Designing a minibinder against a bacterial glutaredoxin

A cysteine marks this site on bacterial glutaredoxin: the first of the pair that such proteins use for thiol-disulfide exchange. The binder facing it is a 94-residue miniprotein. All structures and binding effects described here are computed, not measured.

Target sequence: MADVKIYVTEYCGYCKMAERLLTELNIAYEEIDVTHDVEQRKALVEITGKRTVPQIFIRDEPIGGYTDLKALQDSGKLAELFPS

Starting binder: SEDDVTEEEIEEVRKEFPEDHWVKIYKSLKKSAKKRGLDLSAEDLREALRNIRKIEEKEGGAPFEYEVEVNGKEYIVKPDGAEMKIWLKGAPED

Backbone model:
């Protein structure tokens, strides 16, 4: 399946920005909407310590949110993780 | 009424909030406020959007719920499926 999972809620602007960035870079991702899943939101907080979306995982490793994904892209590290 | 949001309201939102999802949030908040009998004007609803955006910018993302202040009162804003709900802090969600 996709190497990237992005946890989102409805109406999340930063989620849309993260998804747009991944799409522009042709990186496949699985979107997981947790708007109505209180238990999954609690599990995310336990795993990552964060109460915001997006929460992004690359190959099961939490990398953070949009700002963290953008930093990986700006440093060239995202291209190294997903070579053409 | 089914759709109380005017074209002028939509234009005002778009001037300040260029991303398309903000109009959807505005419409949903207006519907929720009307359902609950909240006295929130078009300007009040735009102020709520400003607070939501500020919170998202400060947090680097969207929290699972927002505490926003409008006209000296605090409200809870929360996504709920295709809707974005707003109610007075301390009141029941429904």
């Amino acid at each position: 399946m996709a190497d990237v999972k992005i946890y989102v809620t409805e109406y999340c602007g930063y989620c849309k920005m993260a998804e747009r960035l991944l799409t522009e870079l042709n990186i496949a991702y699985e979107e997981i909407d947790v708007t109505h899943d209180v238990e999954q939101r609690k599990a995310l907080v336990e795993i990552t310590g964060k109460r915001t979306v997006p929460q992004i995982f690359i190959r099961d490793e939490p990398i953070g949110g949009y700002t963290d994904l953008k930093a990986l892209q700006d440093s060239g590290k995202l291209a190294e993780l997903f070579p053409s | 009424s089914e759709d109380d949001v005017t074209e002028e309201e939509i234009e005002e939102v778009r001037k300040e909030f260029p991303e398309d999802h903000w109009v959807k949030i505005y419409k949903s908040l207006k519907k929720s406020a009307k359902k609950r009998g909240l006295d929130l004007s078009a300007e009040d609803l735009r102020e709520a959007l400003r607070n939501i955006r500020k919170i998202e910018e400060k947090e680097g993302g969207a929290p699972f719920e927002y505490e926003v202040e409008v006209n000296g009162k605090e409200y809870i804003v929360k996504p709920d499926g295709a809707e974005m709900k707003i109610w007075l802090k301390g009141a029941p969600e429904d």

At the start, binder Ala62 rests against that cysteine, target Cys12, and forms a backbone hydrogen bond with target Val53. In the same binder loop, Phe64 lies against target Thr9, Arg41, Arg51 and Val53. Binder Ile25 and Met84 meet target Tyr11, binder Glu56 meets target Tyr14, and binder Asp80 hydrogen-bonds to target His36.

What happens when the binder has glutamine in place of Gly60 and asparagine in place of Asp80?

Result: Predicted affinity is essentially unchanged, and the starting design remains the running best. In the loop, Gln60 gains a hydrogen bond to target Tyr14, while on the second strand Asn80 loses the one to target His36. A gain and a loss may be cancelling.

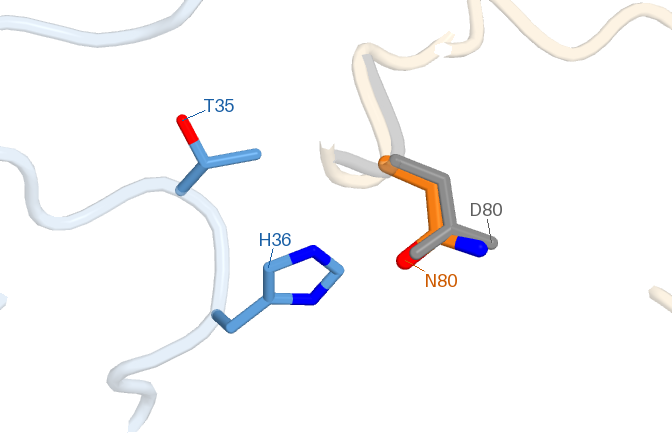
Asparagine in place of Asp80 near target Thr35 and His36, with the old side chain gray, the new one orange and target residues blue. These views use one predicted model apiece and draw its polar contacts as dashes; the description keeps to bonds found in a majority of the models.

Suppose asparagine in place of Asp80 is paired with asparagine in place of Ala62?

Result: Predicted affinity holds about level, so neither is kept. Asn62 preserves alanine's contacts and adds hydrogen bonds to the backbone of target Tyr11 and Tyr14, but the bond to target His36 is again missing.

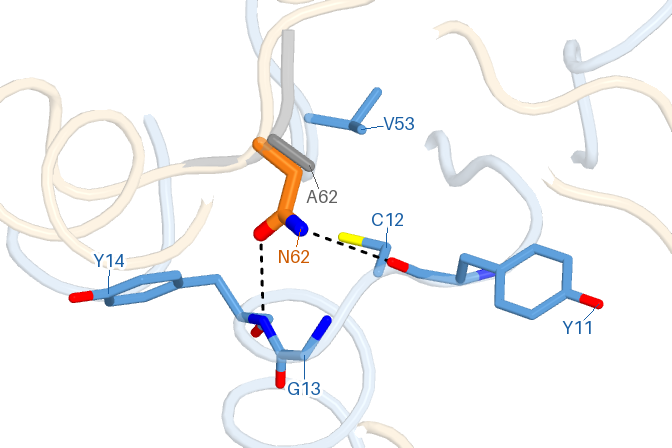
Asparagine in place of Ala62, with target Tyr11, Cys12, Gly13, Tyr14 and Val53.

How does the binder fare with leucine in place of Glu57, on its third helix, and phenylalanine in place of Met84, on its third strand?

Result: Predicted affinity decreases. Leu57 only grazes target Tyr14, as glutamate does. Phe84 keeps methionine's contact with target Tyr11, but binder Ile25 loses its own, perhaps because the rigid ring disturbs the fit around that tyrosine.

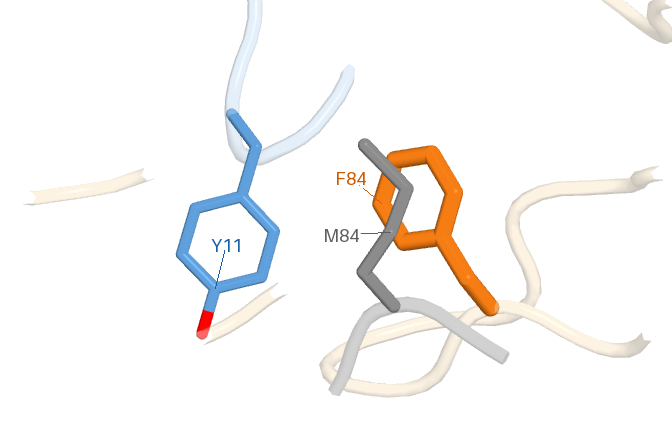
Phenylalanine in place of Met84, beside target Tyr11.

What about phenylalanine in place of Ile25, on the second helix, with glutamine in place of Glu56, on the third?

Result: Predicted affinity increases, and this variant becomes the running best. Phe25 takes over the packing against target Tyr11, joined by binder His21, while Gln56 largely lets go of target Tyr14. The binder loop gains contacts with target Arg51 and Thr52 and loses those with target Thr9 and Cys12. Aromatic rings plausibly suit the tyrosine, though neither substitution is tested alone.

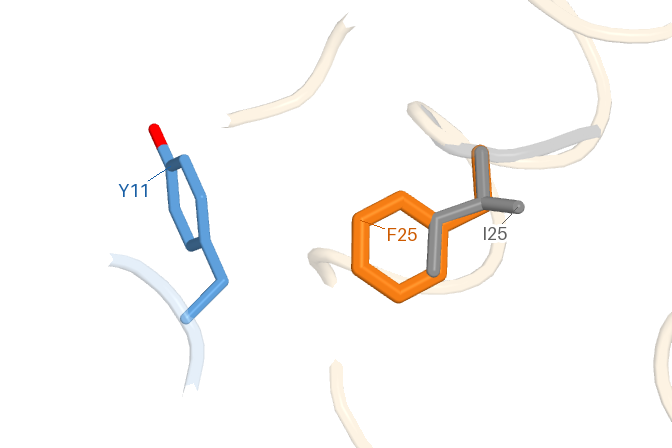
Phenylalanine in place of Ile25 beside target Tyr11, with the old binder laid onto the new pose.

On this background, what comes of glutamine in place of Gly60 and lysine in place of Ala62?

Result: The pair increases predicted affinity and is carried forward. Where glycine offers no side chain, Gln60 both leans on target Tyr14 and hydrogen-bonds to it. Lys62 restores packing against target Cys12 and bonds to target Thr9 and the backbone of target Glu10.

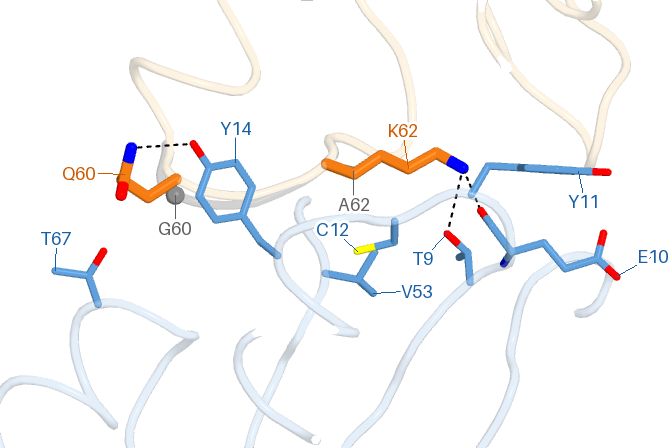
Lysine in place of Ala62 and glutamine in place of Gly60, with target Thr9, Glu10, Cys12 and Tyr14 among the residues drawn.

What follows from glutamate in place of Lys24, on the second helix, and alanine in place of Asp80?

Result: Predicted affinity decreases. In the running best, binder Lys24 hydrogen-bonds to target Tyr11 and binder Asp80 to target His36. Glu24 finds no lasting partner and alanine's methyl group cannot hydrogen-bond, so either loss could be responsible.

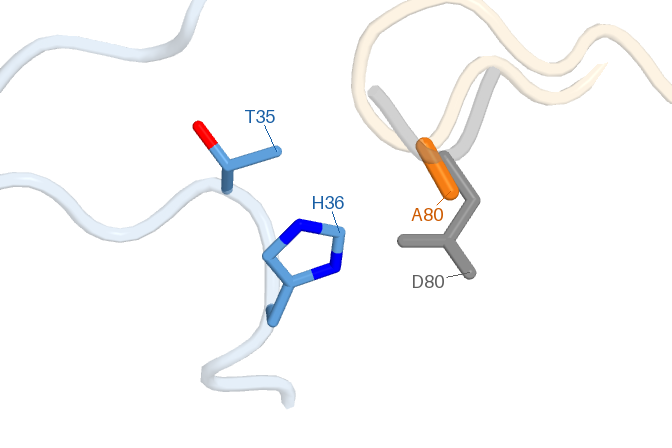
Alanine in place of Asp80, near target Thr35 and His36.

How does the loop respond to arginine in place of Lys62 and leucine in place of Pro63?

Result: There is a large decrease in predicted affinity. Arg62 gains packing against target Tyr11 but gives up the bond to target Thr9. Leu63 touches target Thr52 just as proline does. Proline also restricts the backbone, however, so its removal may loosen the loop.

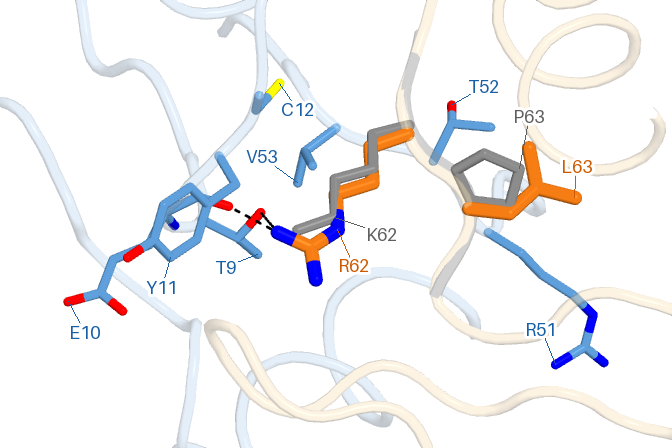
Arginine in place of Lys62 and leucine in place of Pro63, with target Thr9 to Cys12 and Arg51 to Val53.

And if the binder carries glutamate in place of Gln60 and leucine in place of Asp80?

Result: Predicted affinity decreases. Glu60 stays against target Tyr14 but moves its hydrogen bond to target Thr67. Leu80 touches target His36 without bonding to it. The added negative charge at 60 and the missing polar contact at 80 are both possible causes.

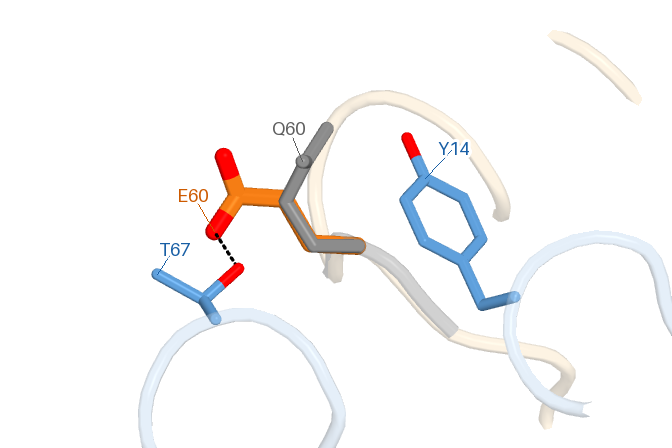
Glutamate in place of Gln60, with target Tyr14 and Thr67.

What is the effect of glycine in place of Gln60 together with valine in place of Pro63?

Result: Predicted affinity decreases sharply. Gly60 scarcely reaches target Tyr14, Val63 meets target Arg51 instead of Thr52, and binder Lys62 loses its bond to target Thr9. Both substitutions free the backbone, which may make the bound shape harder to hold.

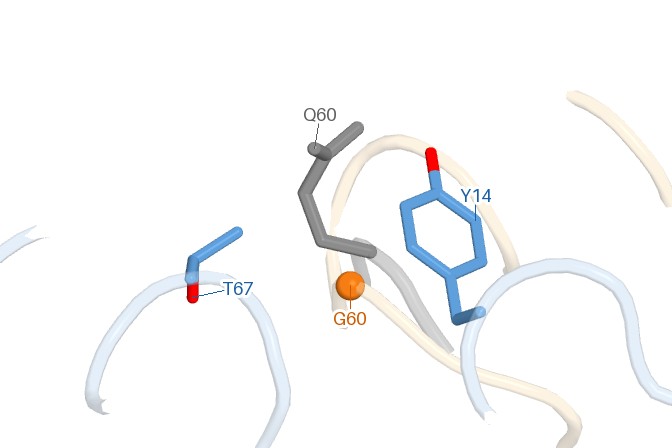
Glycine in place of Gln60, with target Tyr14 and Thr67.

Where do isoleucine in place of His21, on the second helix, and histidine in place of Pro63 lead?

Result: This variant greatly decreases predicted affinity. The new residues keep the old partners, target Tyr11 and Thr52 respectively, so the cost may be indirect. Binder Phe25 comes off target Tyr11, and binder Gln60 shifts its hydrogen bond from target Tyr14 to Thr67.

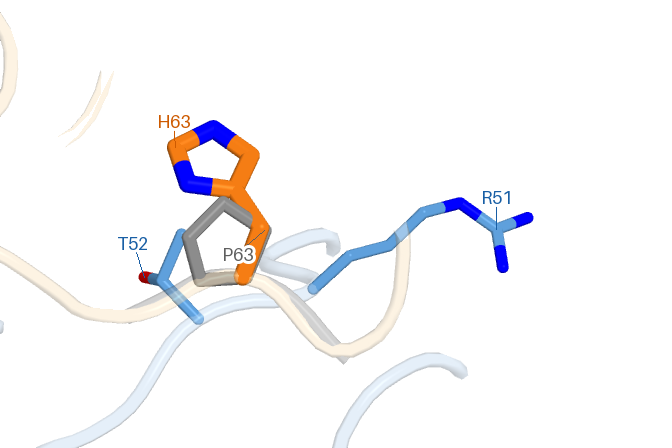
Histidine in place of Pro63, with target Arg51 and Thr52.

What if the loop has arginine in place of Gln60 and asparagine in place of Lys62?

Result: Predicted affinity increases, giving a new running best. Arg60 lies against target Tyr14 without glutamine's hydrogen bond. Asn62 bonds to the backbone of target Tyr11 instead of target Thr9 and Glu10, and still holds target Cys12 and Val53. Arginine's flat end often suits aromatic rings, and a short amide suits exposed backbone, but the contacts alone do not explain the gain.

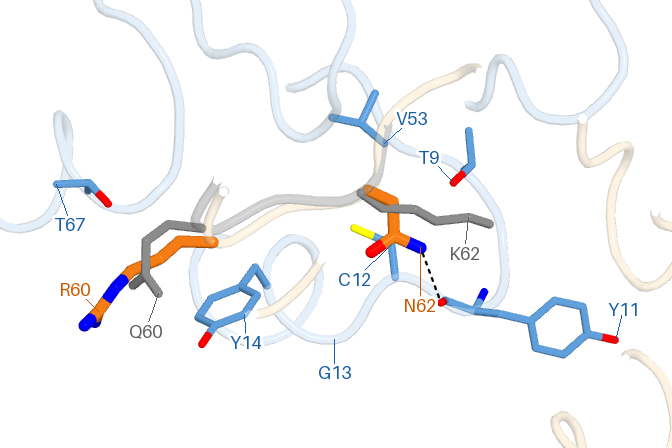
Asparagine in place of Lys62 and arginine in place of Gln60, with target residues including Tyr11, Cys12, Tyr14 and Val53.

How do glycine in place of Arg60 and valine in place of Asn62 compare?

Result: Together they decrease predicted affinity. Gly60 gives up the packing against target Tyr14. Val62 keeps target Cys12 and Val53 as partners, but its nonpolar side chain cannot bond to the backbone of target Tyr11.

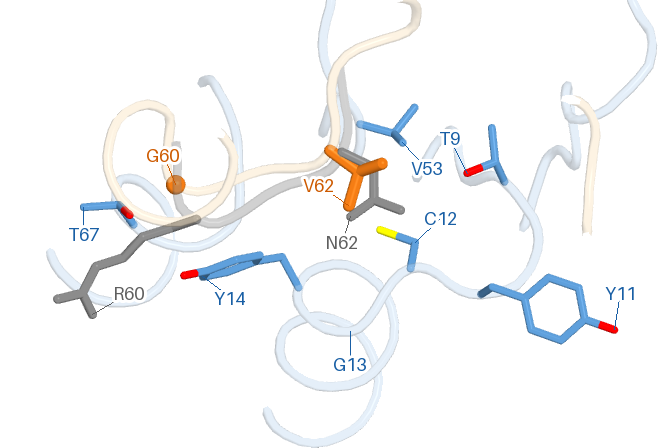
Valine in place of Asn62 and glycine in place of Arg60, with target residues including Tyr11, Cys12, Tyr14 and Val53.

What happens with glutamate in place of Arg60 and, in another loop, asparagine in place of Gly81?

Result: Predicted affinity decreases steeply. Glu60 keeps contact with target Tyr14 and adds a bond to target Thr67, and Asn81, like glycine, only brushes the target. Yet binder Asp80 loses its bond to target His36, and binder Ala82 comes off target Tyr11. Replacing glycine may distort that loop, and the charge reversal at 60 may also contribute.

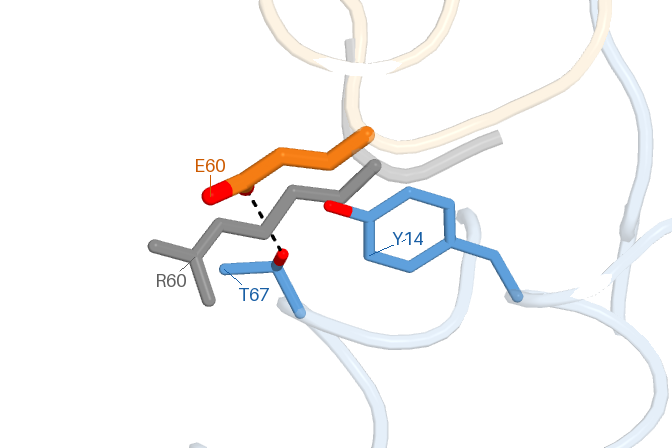
Glutamate in place of Arg60, with target Tyr14 and Thr67.

Suppose glycine in place of Arg60 comes with glutamate in place of Asn62?

Result: The decrease in predicted affinity is large. Packing against target Tyr14 fades, Glu62 bonds to the backbone of target Gly13 instead of Tyr11, and binder Phe64 leaves target Thr52. Only position 62 distinguishes this from the variant with Gly60 and Val62, so glutamate appears to suit it less than valine does, possibly because a charge is costly to bury.

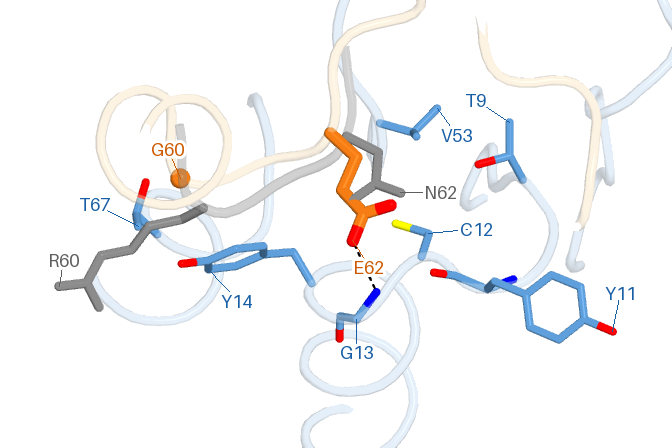
Glutamate in place of Asn62 and glycine in place of Arg60, with target residues including Tyr11, Cys12, Gly13 and Tyr14.

With Arg60 retained, what do glutamate in place of Asn62 and glutamate in place of Asp80 do?

Result: They decrease predicted affinity. Glu80 preserves the bond to target His36 and adds packing there. Glu62 again bonds to the backbone of target Gly13 as binder Phe64 leaves target Thr52, which makes position 62 the likelier cause.

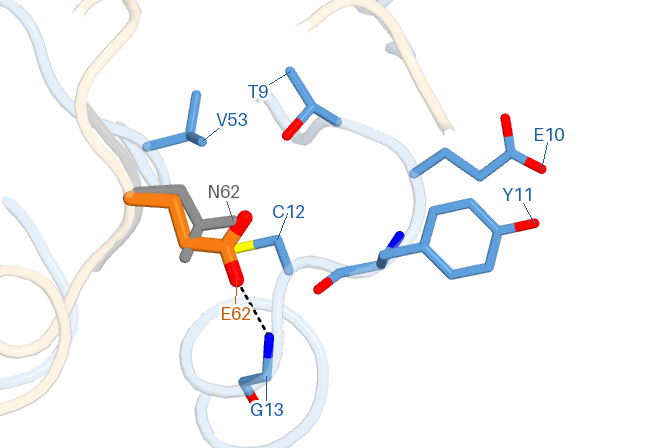
Glutamate in place of Asn62, with target Thr9 to Gly13 and Val53.

What about phenylalanine in place of His21 and tryptophan in place of Pro63?

Result: Predicted affinity decreases. Phe21 sits against target Tyr11 as histidine does, and Trp63 reaches target Arg51 as well as Thr52. These contacts do not account for the decrease, though losing proline's stiffness might.

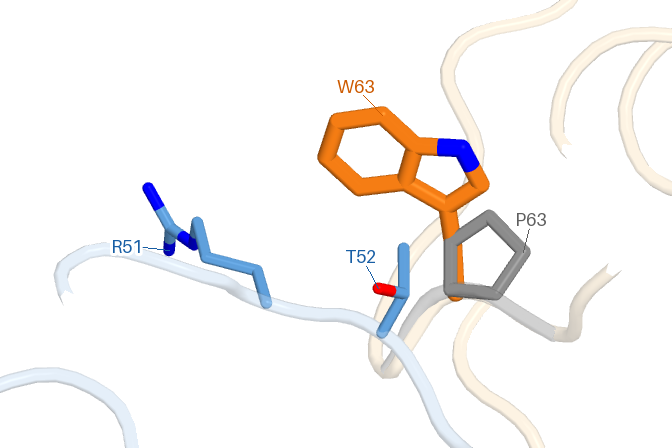
Tryptophan in place of Pro63, with target Arg51 and Thr52.

The best design overall differs from the start by Phe25, Gln56, Arg60 and Asn62. Its predicted affinity is far higher, and its interface is modelled with confidence.

Final binder: SEDDVTEEEIEEVRKEFPEDHWVKFYKSLKKSAKKRGLDLSAEDLREALRNIRKIQEKERGNPFEYEVEVNGKEYIVKPDGAEMKIWLKGAPED

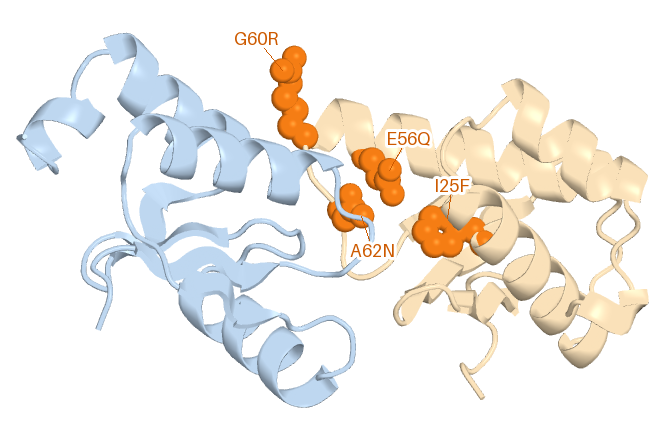
The final complex, with the target pale blue, the binder pale orange and the side chains that differ from the start as orange spheres.

What, then, does this target want? The predictions favor a binder loop whose backbone pairs with target Arg51 and Val53. They favor arginine at 60 against target Tyr14, and asparagine at 62 beside target Cys12, bonding to the nearby backbone, with the glutamine and lysine pair next best. Binder Pro63 rests on target Thr52, and binder Phe64, never varied, sits among target Arg41, Val45, Arg51, Thr52 and Val53. Beyond that loop, the favored design brings the rings of His21 and Phe25, along with Ala82, against target Tyr11, and keeps Asp80 bonded to target His36.

The predictions disfavor glutamate at binder position 60 or 62, a return to glycine at 60, nonpolar residues at 80, asparagine at 81 and every replacement tried for Pro63. Because the substitutions come in pairs, these preferences are inferences, firmest where several variants agree.